# Designing a minibinder for a Sphingobacterium peptidase-domain protein

The target is a Peptidase S24/S26A/S26B/S26C domain-containing protein from Sphingobacterium.

Target sequence: MTIDITGSIQMSNNQFFDILLPFLEKGKPIKINVVGNSMRPFICNGDQVILANCAVDELKIGRVVLANYRNKFVLHRIISIKGRKICLAGDGNTHQIEIISPSDVKAIAIAASRNSRDLHLNAKINIGLSMLWYYLRPLRKIWRKLKQTTQL

Starting binder: GDVTYRISYTVYPNGDFYIEIETTLPDGTVTRQSFFIDRDDDPDLPIELDAYLPDGGEVEEIIVSVPAREFLRRVIAAARQ

Predicted structure:
């Protein structure tokens, strides 16, 4: 006589990602499909991103990482590194900055694609454009406010 | 509010298995995914999981592709600890 093996477990978001992240440790990058706007214009809704295990020497300004910030995961760009402080920002965001330590970084984006086309996420020119976009945050705030007030 | 996942599974005597993931979002919305894996399917057959990232007080959905059988193994291991 044989019976079903059943069970259940309730997990927090962090615990769920703890199940997912070890797939990276076996040298198998994880493909994710992005839903949302936090990394616009460089990574848009529907884009695919390949995440891989992150070595310490890969933590460089302009790279996009999956990191833990205040017990929540974010997929954001490194905009500065000073000692053991890493500052992250979403490309589509105009004020928020996340300050984390290197141990909070859980994965790094090694590629992105849209409709099977490579976005060249880590090409030097695209990293440069993303940093320029970040430094334009004050003007982007003003443009958003002006656009809102001039529409009739 | 945070995102939580309730993962339920059944491994049948013939080797088939079923996984259900009930996700509760910060606003209280509940969504479900379910996967049925035949014993004769590729042991590395992937499933696409909905996962969520906070963004400015909201959550963003991502879709993560993982091998179904290894995912189940890790869920069972977590449930027994």
């Amino acid at each position: 006589m044989t019976i079903d093996i059943t069970g259940s477990i309730q997990m927090s978001n962090n615990q769920f990602f703890d199940i997912l992240l070890p797939f990276l440790e076996k040298g198998k990058p994880i493909k994710i499909n992005v839903v949302g706007n936090s990394m616009r214009p460089f990574i848009c809704n529907g884009d695919q991103v390949i995440l891989a295990n992150c070595a310490v020497d890969e933590l460089k300004i302009g790279r996009v990482v999956l990191a833990n910030y205040r017990n929540k995961f974010v997929l954001h760009r490194i905009i500065s590194i000073k000692g053991r402080k890493i500052c992250l920002a979403g490309d589509g965001n105009t004020h928020q900055i996340e300050i984390i330590s290197p141990s909070d970084v859980k994965a790094i984006a090694i590629a992105a694609s849209r409709n099977s086309r490579d976005l060249h996420l880590n090409a030097k020119i695209n990293i440069g454009l993303s940093m320029l976009w970040y430094y334009l945050r004050p003007l982007r705030k003003i443009w958003r406010k002006l656009k809102q007030t001039t529409q009739l | 509010g945070d995102v939580t996942y309730r993962i339920s599974y059944t491994v049948y005597p013939n080797g088939d298995f079923y996984i259900e993931i009930e996700t509760t979002l910060p606003d209280g919305t509940v969504t479900r995914q379910s996967f049925f894996i035949d014993r004769d399917d590729d042991p590395d057959l992937p499933i696409e999981l909905d996962a969520y990232l906070p963004d400015g007080g909201e959550v963003e959905e991502i879709i993560v592709s993982v091998p179904a059988r290894e995912f189940l193994r890790r869920v069972i291991a977590a449930a027994r600890q």

All structures and binding changes here are computed predictions, not experimental observations.

## The binder's contact strands

Problem: Binder A51 (strand 4) touches target F16 and F17, while E60 (strand 5) hydrogen-bonds to target N37 and S38. Determine whether binding rises after A51L/E60Y.

Solution: No, predicted binding stays flat. Leucine reaches target L20 and tyrosine loses the hydrogen bonds, effects that may cancel. The starting binder remains the template, the best design so far, which only an improvement displaces.

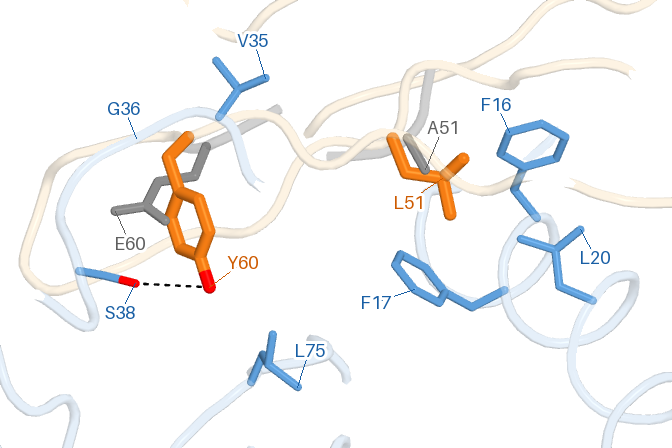
A51L/E60Y near target F16, F17, L20 and S38, with old side chains gray, new ones orange and target residues blue. In every panel, a dashed line is a polar contact in that particular model; the text counts only contacts that most of the models share.

Problem: Binder Y5 and Y12 (strand 1) touch target S12, N13 and F16, and target D4, respectively. Binder L53 (strand 4) meets target F17 and F73. Does Y5M/Y12R/L53Q cost any binding?

Solution: Yes, predicted binding is lost. The binder cannot be placed reliably, so contacts offer no explanation.

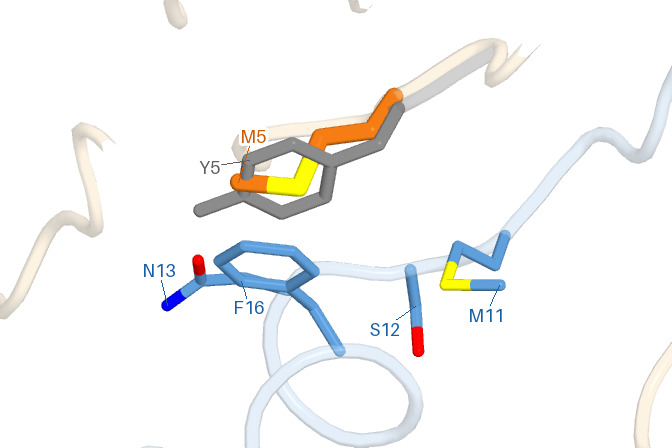
Y5M beside target M11, S12, N13 and F16.

Problem: On strand 5, binder I63 and S65 pair with the backbone of target N33 and K31. Does I63H/S65E make the association less stable?

Solution: No, modelled stability is about the same. Histidine adds contact with target V35, and both backbone bonds survive, suggesting they matter more than these side chains.

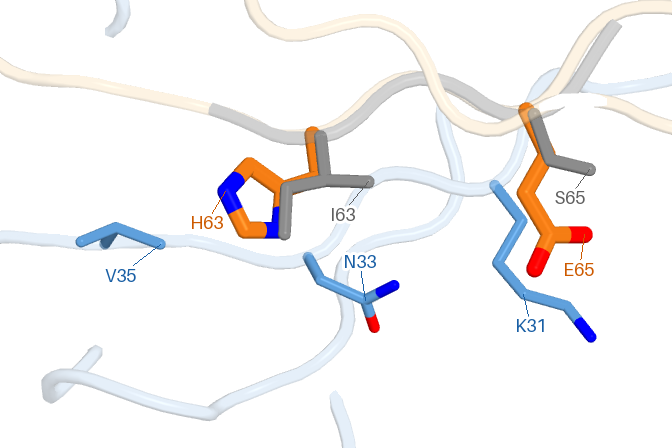
I63H/S65E alongside target K31, N33 and V35.

Problem: Binder T4 (strand 1) grazes target Q10, while P54 and D55 (strand 4) touch target K72 and S38, respectively. Determine whether binding rises after T4Q/P54D/D55Y.

Solution: Yes, predicted binding rises, and this design becomes the template. Q4 hydrogen-bonds to target Q10, and Y55 bonds to target S38 and rests against H76. Binder D54 and D2 form salt bridges with target K72. D54 also bonds to the target's F73 backbone, plausibly using the amide hydrogen that proline lacks. No single replacement can take the credit.

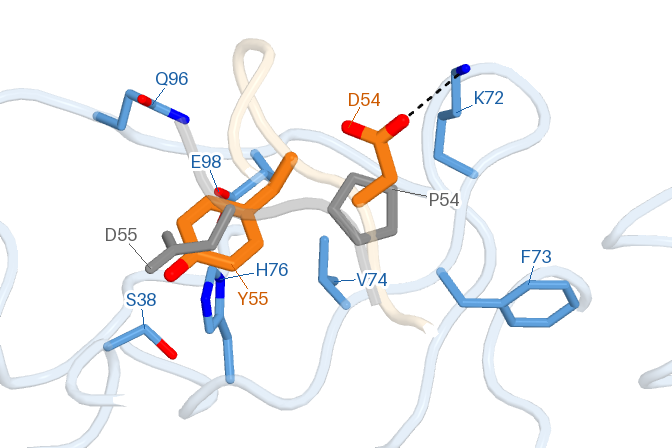
P54D/D55Y among target S38, K72, F73 and H76.

## Strand 4 and the surrounding contacts

Problem: Binder Y12 touches target D4, L53 lies against target F73, V74 and L75, and helix residue A78 skims target I9, M11 and I19. Does Y12L/L53W/A78F cost any binding?

Solution: Yes, the predicted loss is large. W53 reaches target L66, F78 presses on target I9, M11, Q15 and I19, and L12 hardly meets target D4. Binder D54 loses its backbone bond, so added bulk may disturb the strand pairing.

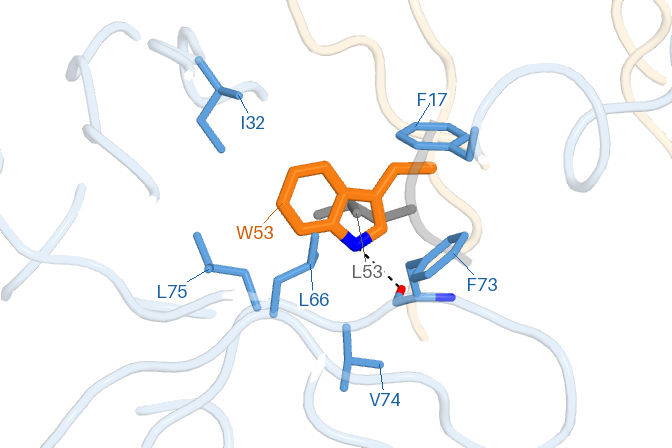
L53W near target L66, F73, V74 and L75.

Problem: On strand 1, binder Q4 hydrogen-bonds to target Q10, and T10 touches target D4 and T6. Does Q4L/T10N make the association less stable?

Solution: No, computed stability is similar. L4 loses its hydrogen bond while N10 gains one to target T6, possibly an even trade.

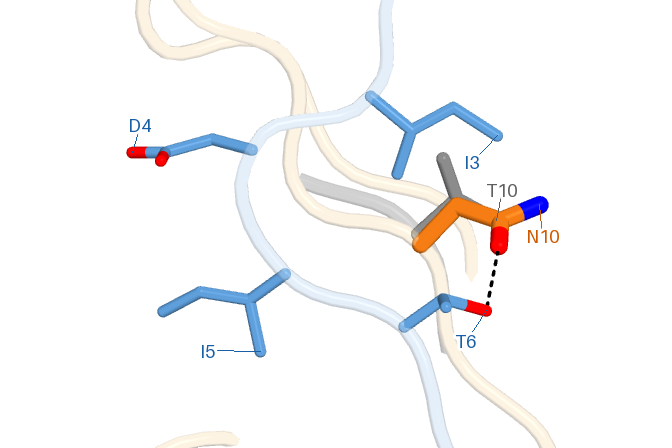
T10N beside target I3, D4 and T6.

Problem: Binder loop residue D2 forms a salt bridge with target K72, and A51 touches target F16 and F17. Determine whether binding rises after D2T/A51P.

Solution: No, predicted binding falls. P51 reaches target L20, but T2 has no lasting contact. The missing bridge or proline's poor fit in a strand could be responsible.

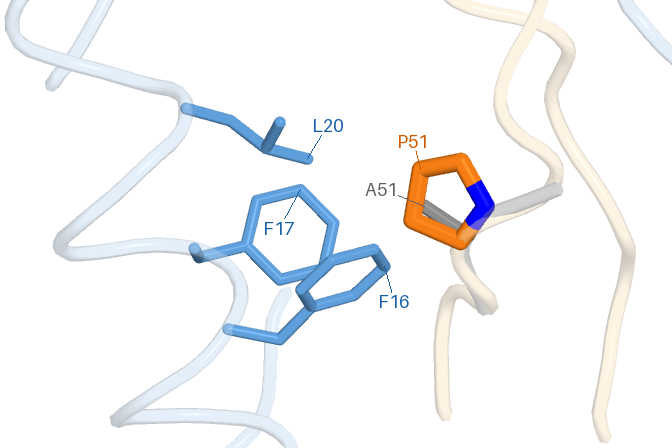
A51P facing target F16, F17 and L20.

Problem: Binder D50 (strand 4) brushes target F16, while D54 pairs with target K72's charge and F73's backbone. Does D50K/D54V cost any binding?

Solution: No cost is predicted; binding holds. K50 stays peripheral. Valine keeps the backbone bond and still touches target K72, suggesting this salt bridge is dispensable.

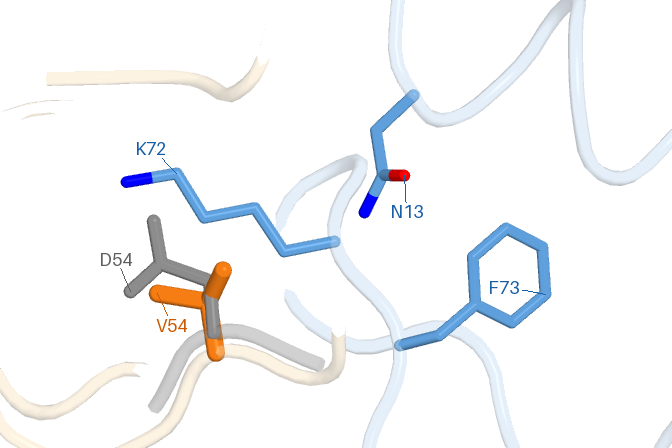
D54V beside target K72 and F73.

Problem: Binder Y55 meets target S38 and H76, and V64 (strand 5) touches target I32. Does Y55W/V64M make the association less stable?

Solution: No, predicted stability is about the same. W55 adds target V74, N93 and Q96, and M64 adds target L20 and I30. Losing the hydrogen bond to target S38 may offset the extra packing.

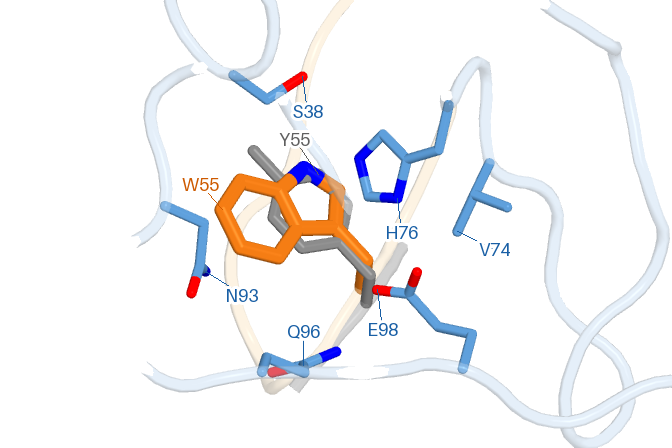
Y55W among target S38, V74, H76, N93 and Q96.

Problem: Binder Y12 rests on target D4, and helix residue A79 on target I9. Determine whether binding rises after Y12N/A79F.

Solution: No, it stays flat in the model. N12 only grazes target D4, and F79 finds no new partner, so neither site appears to need a ring.

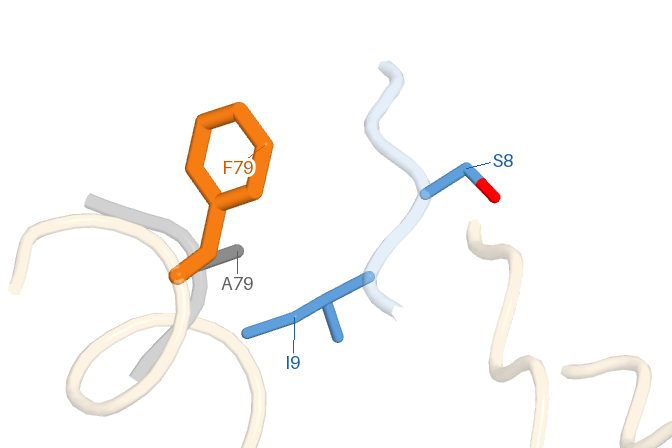
A79F near target S8 and I9.

Problem: Binder L53 contacts target F73, V74 and L75, while D54 bonds to target K72 and F73. Does L53M/D54L cost any binding?

Solution: Yes, a loss is predicted. Methionine keeps the same partners, but the backbone bond to target F73 and both salt bridges to K72 disappear. Since valine at binder position 54 keeps that bond and is tolerated, disrupted pairing may contribute.

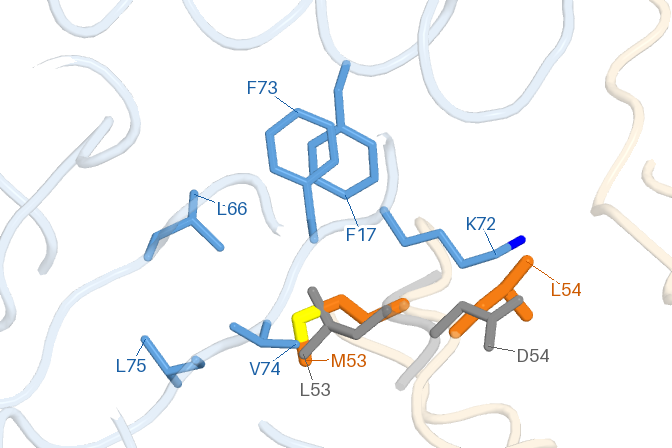
L53M/D54L against target K72, F73, V74 and L75.

Problem: Binder D2 pairs with target K72, and A51 sits against target F16 and F17. Does D2L/A51I make the association less stable?

Solution: Yes, the modelled association becomes less stable. L2 touches target K72 without a salt bridge. I51 reaches target L20, but binder L49 loses target F16. Lost charge or crowding by the β-branched isoleucine may explain this.

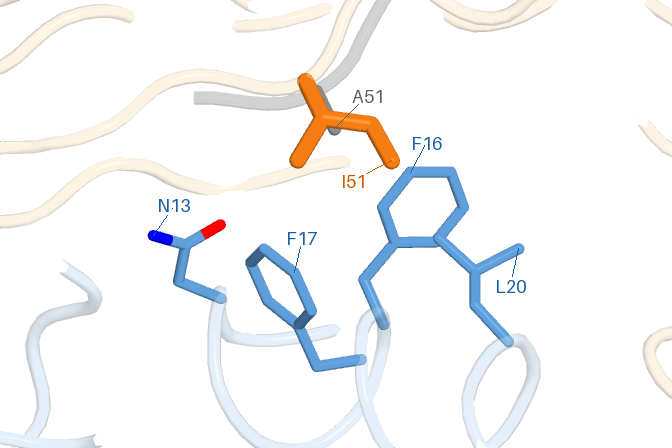
A51I facing target F16, F17 and L20.

## The target's N-terminal segment and S38 region

Problem: Binder loop residue P13 touches target T2, I3 and D4, while E61 (strand 5) pairs with target V35. Determine whether binding rises after P13S/E61K.

Solution: Yes, computed binding rises, and both replacements enter the template. Serine hydrogen-bonds to target T2 through backbone and side chain, and binder Y9 gains contact with target I5. K61 keeps the existing contacts. Better anchoring of the target's N-terminus is plausible, though the charge reversal may also help.

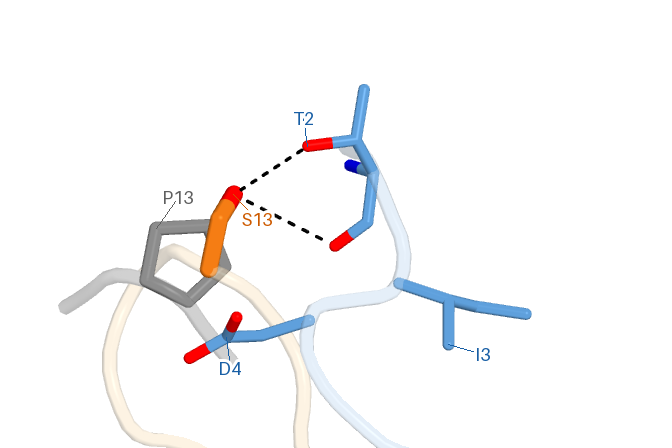
P13S beside target T2, I3 and D4.

Problem: On strand 1, binder S8 skims target G7 and S8, and binder T10 touches target I3. Does S8M/T10S cost any binding?

Solution: No, predicted binding holds. M8 rests on target S8, and S10 hydrogen-bonds to target T6. Binder Y9 loses target I5, perhaps balancing those gains.

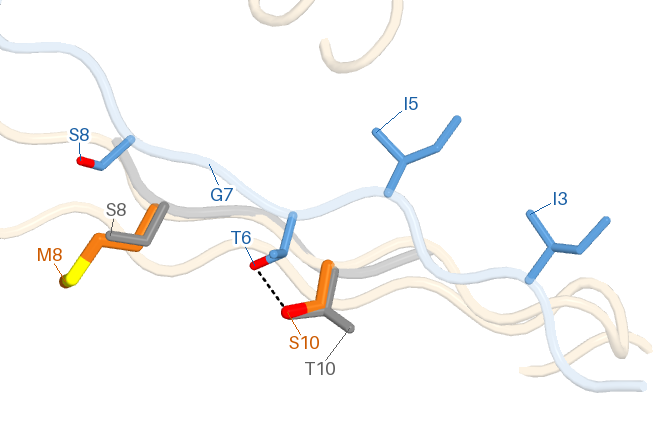
S8M/T10S along target I3, T6, G7 and S8.

Problem: Binder I7 (strand 1) touches target M11 and F16, and L53 touches target F73 and V74. Binder R74 (helix) lies on target I19, P22 and F23, near the like-charged K26. Does I7V/L53F/R74L make the association less stable?

Solution: Yes, it is predicted to be far less stable. V7 loses target F16, F53 adds target L75, and L74 keeps its packing without the repulsion. Poorer coverage of target F16 or bulk at binder position 53 may outweigh the gains.

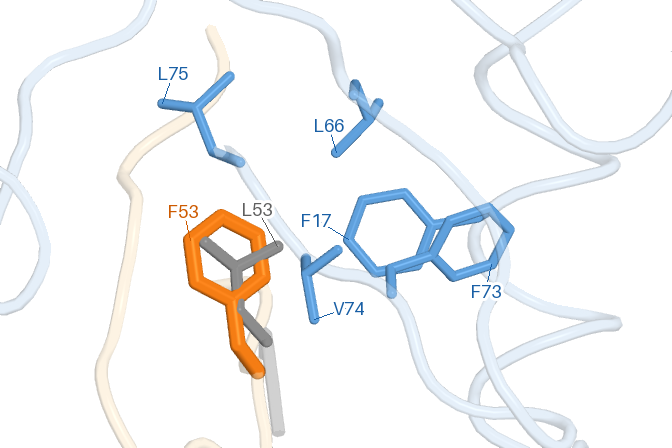
L53F near target F17, F73, V74 and L75.

Problem: Binder Y55 contacts target S38, V74 and H76, while I62 (strand 5) touches target F17 and I32. Determine whether binding rises after Y55D/I62V.

Solution: Yes, predicted binding rises, making this design the template. The restored D55 hydrogen-bonds to target H76 and N93, despite the nearby negative E98. V62 makes little contact, but binder L53 and V64 regain target F17 and L20, respectively. These bonds and repacking may outweigh the loss of binder D2's salt bridge.

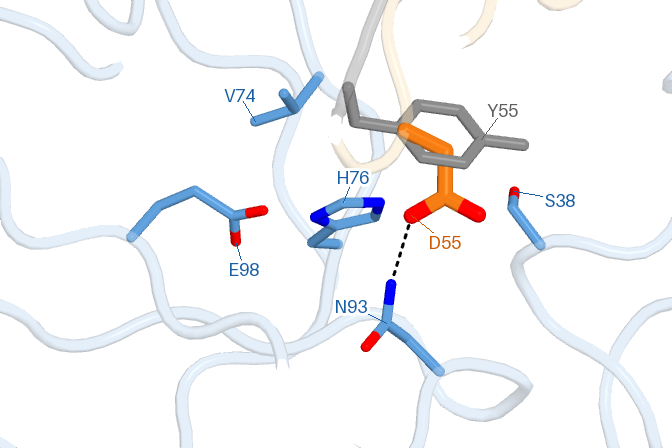
Y55D among target S38, H76, N93 and E98.

Problem: Binder Y5, S13 and E60 hydrogen-bond to target N13, T2 and the N37–S38 loop, respectively. Does Y5W/S13H/E60T cost any binding?

Solution: No, binding is expected to hold. W5 retains target M11, N13 and F16. H13 keeps the backbone bond to target T2 and bonds to I3, perhaps compensating for the hydrogen bonds that binder T60 loses.

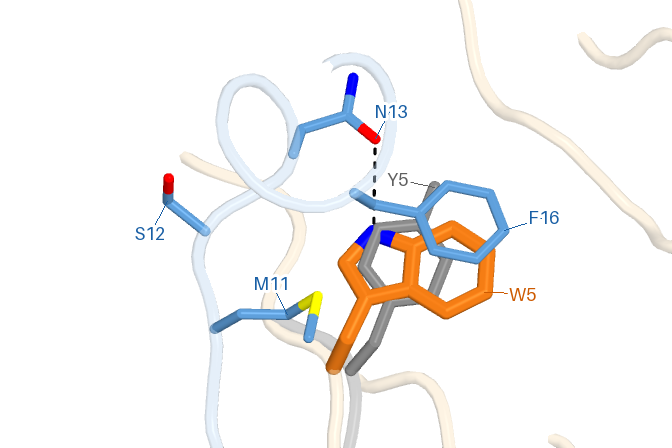
Y5W beside target M11, N13 and F16.

Problem: Binder Y9 (strand 1) lies along target I5, T6 and G7. Binder K61 pairs with target V35, and V62 grazes target I32 through V35. Does Y9W/K61P/V62K make the association less stable?

Solution: Yes, modelled stability drops sharply. W9 shifts from target I5 toward S8 and loses the bond to T6. Proline, lacking an amide hydrogen, gives up the pairing with target V35, although binder K62 bonds there. Both strands probably suffer.

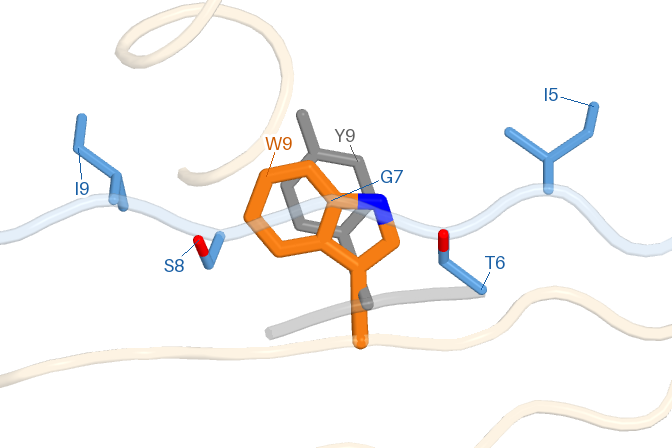
Y9W along target I5, T6, G7 and S8.

Problem: Binder D2 now has no persistent contact, while Y9 touches target I5 and bonds to T6 and G7. Determine whether binding rises after D2G/Y9R.

Solution: No, predicted binding falls steeply. G2 remains unengaged, and R9 loses the bonds, merely brushing target I5 and T6. Tyrosine's removal is the likelier cause, though it is not tested alone.

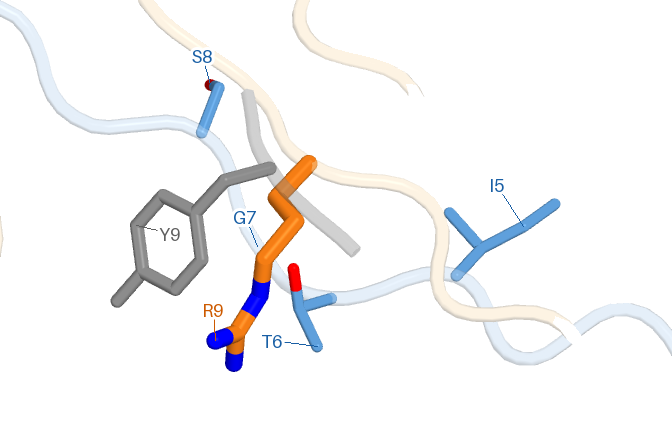
Y9R near target I5, T6 and G7.

## The whole interface

The best design carries T4Q/P13S/P54D/E61K/I62V, with position 55 back at aspartate. Its predicted binding is far better than the starting binder's, and its interface is modelled confidently.

Final binder: GDVQYRISYTVYSNGDFYIEIETTLPDGTVTRQSFFIDRDDDPDLPIELDAYLDDGGEVEKVIVSVPAREFLRRVIAAARQ

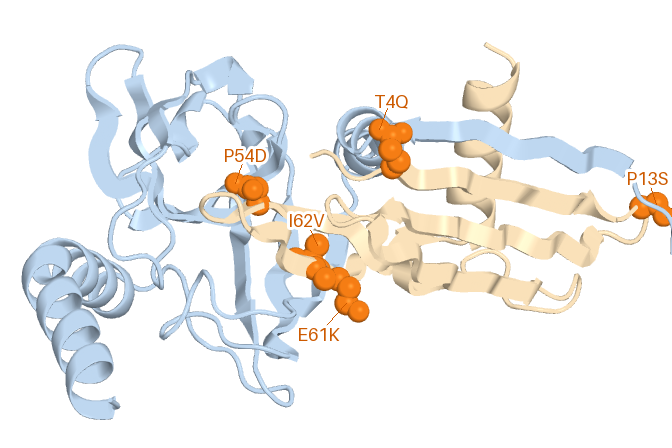
The final complex, with the target pale blue, the binder pale orange and side chains that differ from the start as orange spheres.

The predictions favor backbone pairing along three stretches: binder strand 1 with the target's N-terminal segment, strand 5 with target K31 through V35, and position 54 with target F73. Aspartate or valine at 54 supports that last bond.

Among binder side chains, they favor tyrosine at 9, an aromatic at 5, and hydrophobic I7, A51 and L53 around target F16, F17 and F73. Hydrogen-bonding residues suit position 13, facing target T2, and position 55, facing target H76 and N93. The binder's helix covers target I19 and F23.

They disfavor proline at 51 or 61, isoleucine at 51, and replacing Y9 or L53, although each warning comes from combined replacements. Larger side chains that simply touch more of the target bring no reliable predicted gain.